# Editing a nanobody against a Listeria heavy metal-associated domain

The target is a heavy metal-associated domain-containing protein from *Listeria monocytogenes*.

Target sequence: MAEKTVYRVDGLSCTNCAGKFEKNVKQLPGVTSATVNFGASRISVEGQTTIEELEEAGAFENLIIRDDQEND

Starting nanobody, numbered sequentially: QVQLVESGGGLVQAGGSLRLSCAASRRSSSRHIMAWFRQAPGKEREFVAKIDWTGRSTTYGDSVKGRFTISRDNAEYLVYLQMDSLKPEDTAVYYCAASLFKNAGPSAEDWRYWGQGTQVTVSS

Structure prediction before any mutation:
Amino acid sequence: MAEKTVYRVDGLSCTNCAGKFEKNVKQLPGVTSATVNFGASRISVEGQTTIEELEEAGAFENLIIRDDQEND
Amino acid sequence: QVQLVESGGGLVQAGGSLRLSCAASRRSSSRHIMAWFRQAPGKEREFVAKIDWTGRSTTYGDSVKGRFTISRDNAEYLVYLQMDSLKPEDTAVYYCAASLFKNAGPSAEDWRYWGQGTQVTVSS
């Protein structure tokens, strides 16, 4: 069963940057699928990963990744 | 963040062998693809070898195929480069590198973490 986890993504400035981030996340170990929703500033990830690895995938644009379930 | 420290470099005669080691500072390094690059004076860094996180998939630069072997020990966070049949043109500073991304390739720009390097000198 493929589990989806949604994360908040701060710092996405354009759709080209969103596309590069999505491509990088797909290449992380344990990730089977990833989809960026640019308008919602979210990424949906199938597989196993961590916020630290997601932030490494977004380091080119200094993206900040947060758990969507945390209370702000 | 991963800190990498190379060791095992030195002076060796042509035709000889040498084994380089790369120690990683974090347990998370077992999730990284690891590589060796080298840089001779006045030249750009050249891809030597890479090994995936499982240790099963390896890729070598054309100039070292059949002579060099990359391996890893994930329990000890170590990566090795066994260099056999060394030639004077193998003289360089050898660098260990790491990437989380499965598609990291022979371009140095694909690799985020680097060691400080170890000198290998092959005399004729």

All structures and outcomes here are computational predictions, untested by experiment.

## 1. Y113F

When introduced into this binder, Y113F has essentially no predicted effect on binding. Tyr113, in CDR3, packs against the target's Glu56 and hydrogen-bonds to it, whereas phenylalanine lacks the hydroxyl and only grazes it. The binder's Phe101 and Arg112 pick up contacts with Glu56, which may compensate. The starting design remains the incumbent, the best design so far.

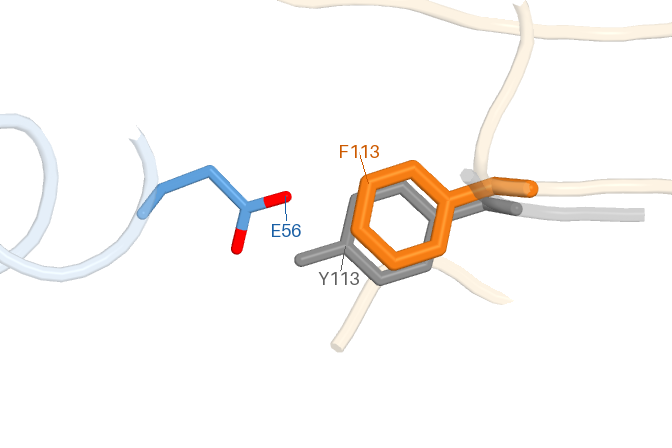
Y113F beside Glu56, with the old side chain in gray, the new one in orange and the target in blue. Only one of the repeated predictions is pictured each time, with dashes for its possible hydrogen bonds; some don't hold up in repeat predictions, and the text doesn't count them.

## 2. I33N

From what the model says, I33N likely enhances binding. Neither side chain at this CDR1 position keeps steady contact with the target. The binder's Arg112 gains a salt bridge to the target's Glu56, but it also does so in mutant 1 without a net benefit, so the contacts leave the gain unexplained. This mutant becomes the incumbent.

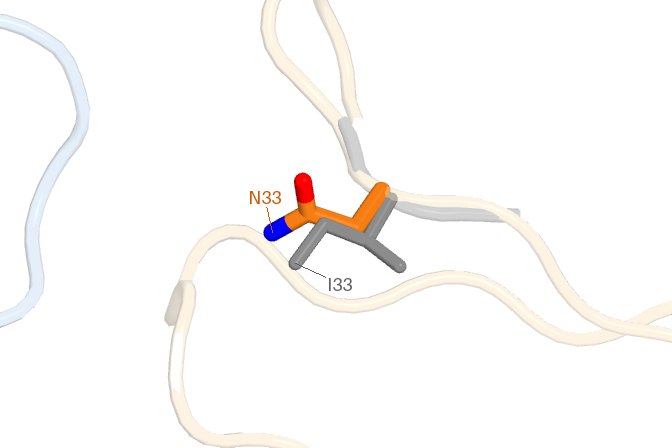
I33N, with no target residue near enough to be drawn.

## 3. F101I and N103D

It seems that the F101I/N103D variant binds far less strongly than the incumbent in the prediction. In the incumbent's CDR3, Phe101 lies against the target's Asn24, Gln27, Leu28, Glu56 and Ala57, while Asn103 rests on Gln27. The mutant cannot be placed reliably on the target. Losing the broad aromatic ring could be responsible, as could adding a negative charge. Both edits are dropped.

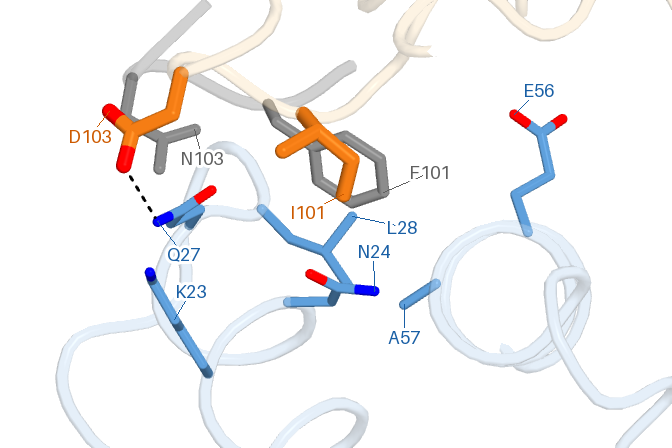
F101I and N103D with the target's Asn24, Gln27, Leu28, Glu56 and Ala57.

## 4. L100A and F101H

Introduced together, L100A and F101H greatly impair predicted binding. Leu100, in CDR3, packs against the target's Leu28, Pro29, Glu53 and Glu56. Alanine has little reach, and histidine is more polar than phenylalanine, so the pair probably strips away much of the hydrophobic contact. No dependable binding geometry emerges, and the incumbent stands.

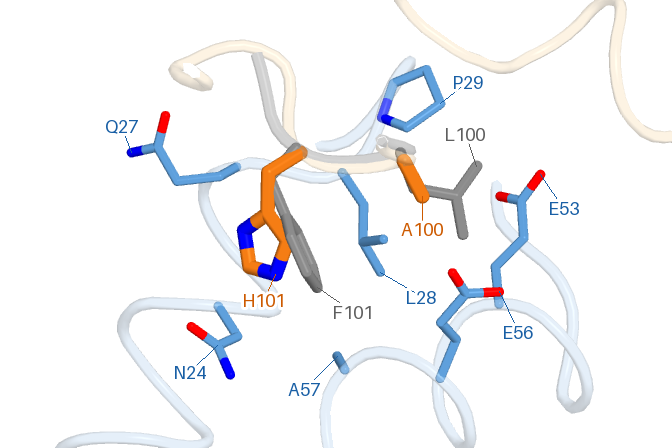
L100A and F101H laid onto the earlier design's pose, near the target's Leu28, Pro29 and Ala57.

## 5. S57T and K102R

According to the model, S57T with K102R likely enhances binding. Lys102, in CDR3, packs on the target's Gln27 and makes a backbone-to-backbone hydrogen bond with it. Arginine keeps these contacts and adds hydrogen bonds to the backbone of the target's Lys26, Leu28 and Val31.

Its branched guanidinium group is well suited to gathering carbonyl oxygens where a helix gives way to a loop. The binder's position 57, in CDR2, has no steady contact before or after, making K102R the likelier cause, though it is not tested alone. Both edits carry forward.

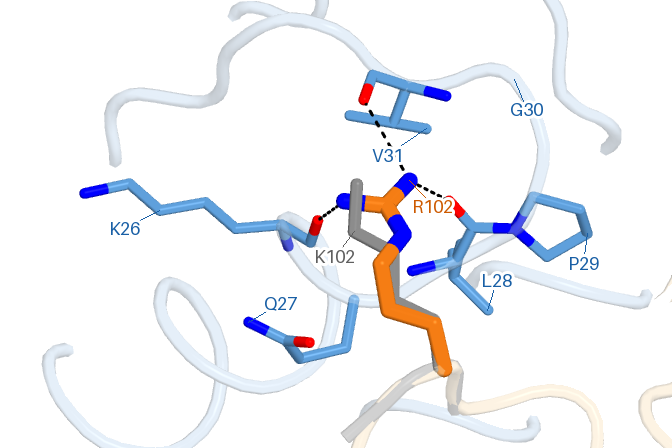
K102R beside the target stretch from Lys26 to Val31.

## 6. R31T and R102A

The R31T/R102A variant is predicted to bind far less strongly than the incumbent. Arg31, in CDR1, forms a salt bridge with the target's Glu53, hydrogen-bonds to the backbone of Pro29 and Gln48, and packs on Pro29 and Glu53. Threonine and alanine have neither the length nor the charge of the arginines they replace, and the model finds no convincing placement. Either loss might suffice, and both arginines stay.

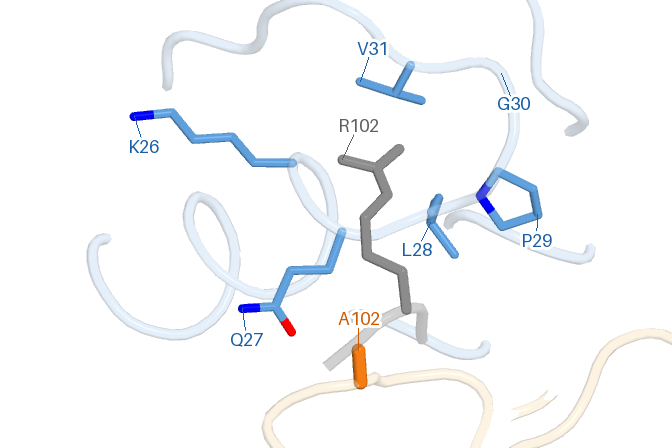
R102A beside the target's Lys26, Gln27, Leu28 and Val31.

## 7. F101D and Y113F

In this binder, F101D with Y113F severely impairs predicted binding, leaving the complex ill defined. Since Y113F alone is neutral in the starting design, suspicion falls on F101D. Aspartate would bring a charge against the target's nonpolar Leu28 and Ala57, near the like-charged Glu56. Neither edit is kept.

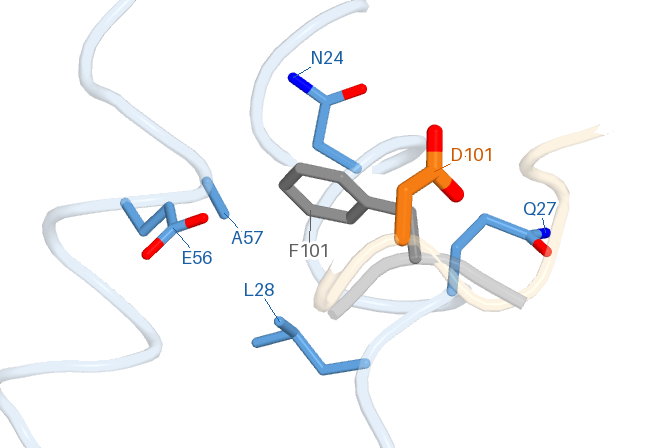
F101D laid onto the earlier design's pose, with the target's Leu28, Glu56 and Ala57.

## 8. R31E and L100I

From what the model says, R31E with L100I likely diminishes binding sharply. The mutant has no trustworthy pose to inspect. Leucine to isoleucine preserves size and hydrophobicity, whereas R31E reverses the charge facing the target's Glu53. Repulsion in place of a salt bridge is the more plausible cause. The incumbent is unchanged.

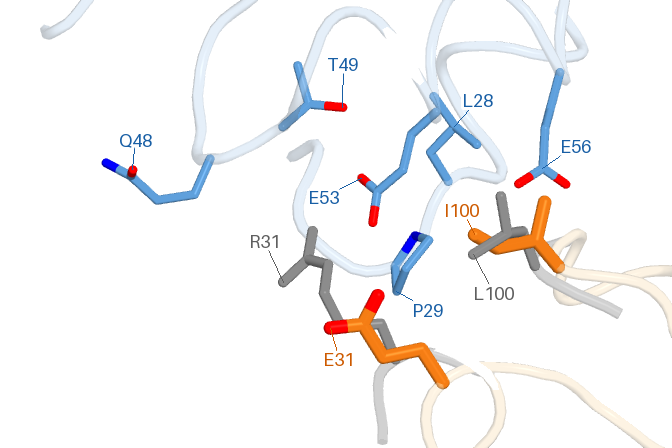
R31E and L100I with the target's Leu28, Pro29, Gln48, Glu53 and Glu56.

## 9. R31Q and F101L

The R31Q/F101L variant appears, in the prediction, to bind much less strongly than the incumbent. Glutamine can donate hydrogen bonds but cannot form a salt bridge with the target's Glu53. Leucine is hydrophobic but lacks a flat ring to lay against the target's helices. Even these moderate edits leave no credible pose when combined, and both are discarded.

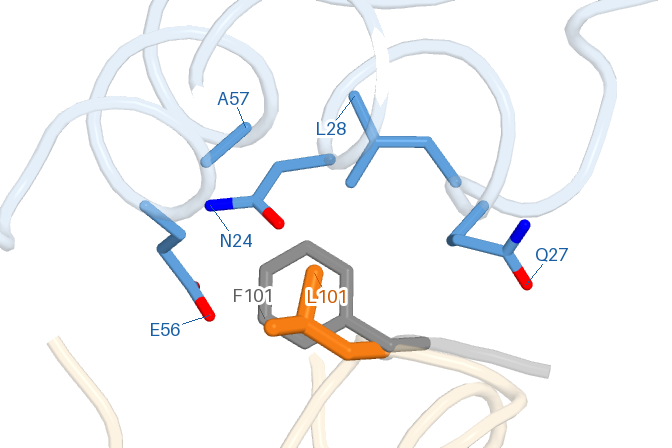
F101L among the target's Asn24, Gln27, Leu28, Glu56 and Ala57.

## 10. F101S and R102I

When introduced together, F101S and R102I greatly impair predicted binding. Serine gives up most of the packing surface of Phe101, and isoleucine's side chain cannot hydrogen-bond to the target's backbone. CDR3 presumably loses both kinds of grip, as the model cannot settle on a placement. The incumbent stands.

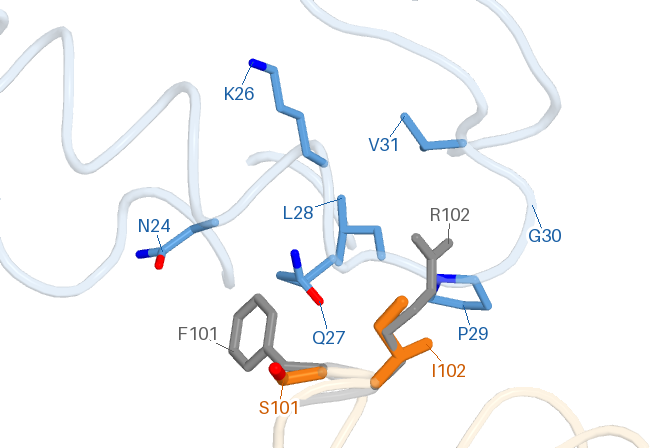
F101S and R102I laid onto the earlier design's pose, near the target's Asn24 and Lys26 to Val31.

## 11. H32W and L100I

The model suggests that H32W with L100I likely enhances binding. His32, in CDR1, has no steady target contact, but the larger tryptophan packs on the target's Glu56. Ile100 touches the same residues as leucine did. The binder's Arg31 gains a backbone hydrogen bond to the target's Glu53, while Phe101 and Arg112 stop packing on Glu56.

The added ring may explain the gain, although the edits are not separated. Isoleucine is tolerated here, which strengthens the case against R31E in mutant 8. This mutant becomes the incumbent.

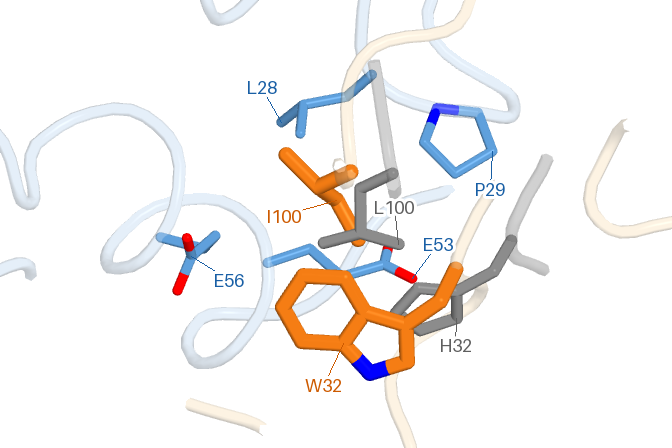
H32W and L100I with the target's Leu28, Pro29, Glu53 and Glu56.

## 12. S29D and R31G

It seems from the model that the S29D/R31G variant binds far less strongly than the incumbent. Ser29, in CDR1, hydrogen-bonds to the target's Glu52, whereas aspartate sets a like charge beside it. Gly31 loses arginine's salt bridge and hydrogen bonds and merely brushes the target's Pro29. Repulsion and lost anchoring may both contribute. Neither edit is kept.

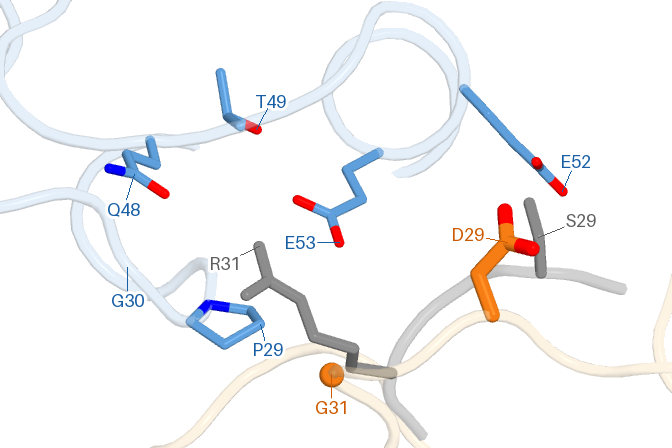
S29D and R31G near the target's Pro29, Gln48, Glu52 and Glu53.

## 13. W53Y and R112Y

Introduced into the incumbent, W53Y and R112Y strongly impair predicted binding. In CDR2, tyrosine packs on the target's Pro29 as tryptophan did. In CDR3, Arg112 has a salt bridge with the target's Glu56 and packs on Ala59, but Tyr112 holds no steady contact. The binder's Arg31 also loses its backbone hydrogen bond to Glu53. The missing positive charge is a plausible cause, though the smaller ring at position 53 may matter too. Both edits are dropped.

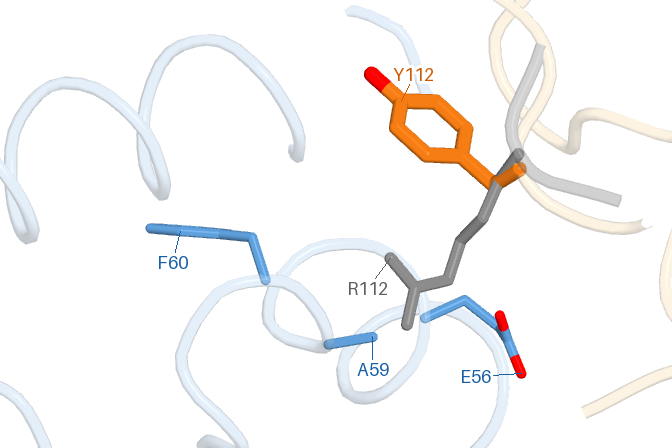
R112Y with the target's Glu56, Ala59 and Phe60.

## 14. S29K and S30N

From what the model says, S29K with S30N likely enhances binding. In CDR1, Ser30 only skims the target's Glu52 and Glu53, while asparagine packs against both. Lys29 gives up serine's hydrogen bond and scarcely touches Glu52. Closer packing at position 30 may help, as may lysine's longer-range attraction to this acidic helix. Both edits enter the incumbent.

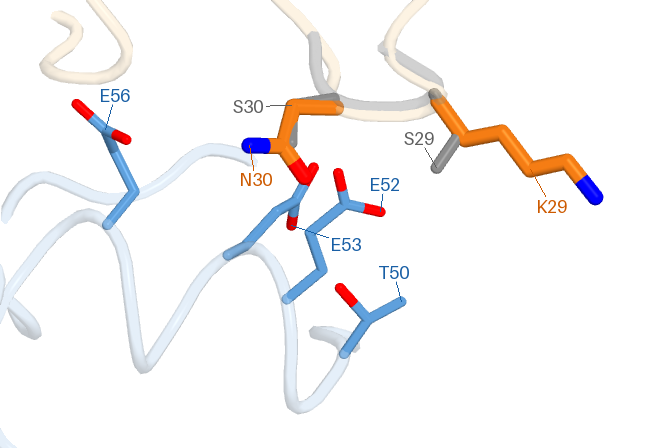
S29K and S30N beside the target's Thr50, Glu52, Glu53 and Glu56.

## 15. R31F and F101S

The R31F/F101S variant is expected to bind far less strongly than the incumbent. Phenylalanine at position 31 offers bulk without arginine's charge or hydrogen-bond donors. Serine at 101 again removes the ring that covers the target's Leu28 and Ala57. With no reliable pose, the blame cannot be divided, and the incumbent stays.

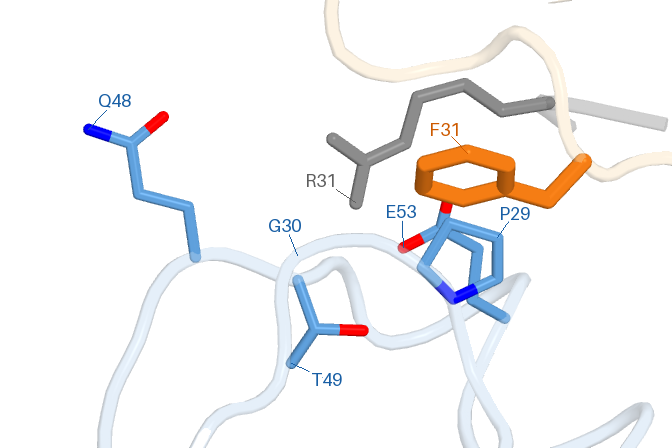
R31F near the target's Pro29, Gln48 and Glu53.

## 16. N30D and Y113R

In this binder, N30D with Y113R greatly impairs predicted binding. Aspartate resembles asparagine in shape but puts a negative charge close to the target's Glu52. Arg113 trades tyrosine's packing and hydrogen bond for a salt bridge with the target's Glu56, yet the binder's Arg112 loses its own bridge there. Arg31 also loses its backbone hydrogen bond to Glu53. The new bridge thus seems only to replace an old one, while repulsion is added. Neither edit is kept.

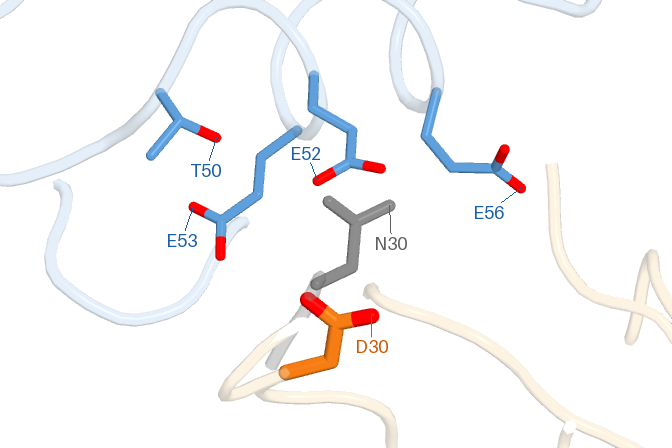
N30D beside the target's Thr50, Glu52, Glu53 and Glu56.

## 17. R31L and Y113L

According to the model, R31L with Y113L likely diminishes binding severely. Leucine side chains cannot supply the polar bonds that Arg31 and Tyr113 make with the target's Glu53 and Glu56, and the binder's placement becomes uncertain. Mutant 1 suggests that the tyrosine hydroxyl is dispensable, but here the ring goes too, so either edit could contribute. The incumbent stands.

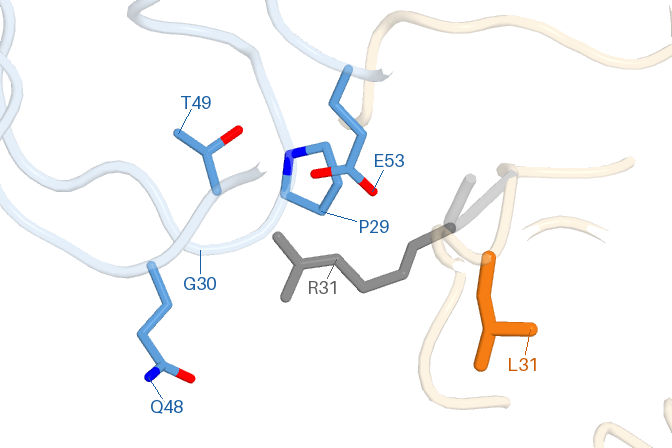
R31L laid onto the earlier design's pose, near the target's Pro29, Gln48 and Glu53.

## The resulting design

Mutant 14 is the best overall, carrying S29K, S30N, H32W, I33N, S57T, L100I and K102R. It is predicted to bind far better than the starting design, with a confidently modelled interface.

Final sequence: QVQLVESGGGLVQAGGSLRLSCAASRRSKNRWNMAWFRQAPGKEREFVAKIDWTGRTTTYGDSVKGRFTISRDNAEYLVYLQMDSLKPEDTAVYYCAASIFRNAGPSAEDWRYWGQGTQVTVSS

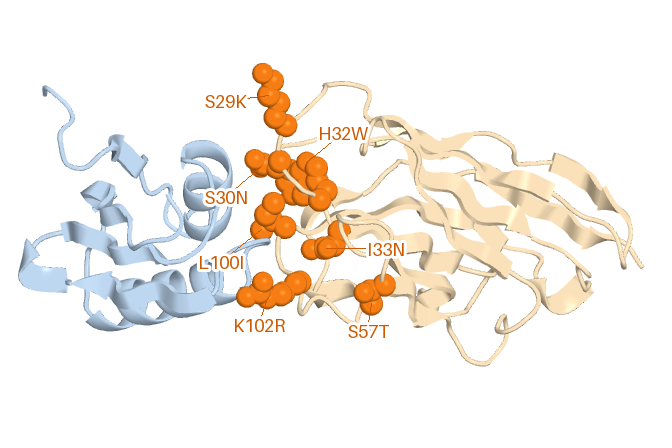
The final complex, with the target in pale blue, the binder in pale orange and side chains that differ from the start as orange spheres.

## What this target wants

The predictions favor a hydrophobic center on the binder: leucine or isoleucine at 100 and phenylalanine at 101, covering the target's Leu28, Pro29 and Ala57, with Trp53 also on Pro29. Around it, they favor arginine at 31 for the target's Glu53 and nearby backbone, at 102 for the backbone of Lys26, Leu28 and Val31, and at 112 for Glu56. Aromatic rings at binder positions 32 and 113 suit the surface of Glu56, and neutral or positive side chains at 29 and 30 suit the acidic helix around Glu52.

The predictions argue against negative charges at binder positions 29 to 31, and against replacing Arg31 or Phe101. Every mutant that does any of these fares far worse, though each carries a second edit, so the evidence lies in the repeated pattern rather than in any one comparison.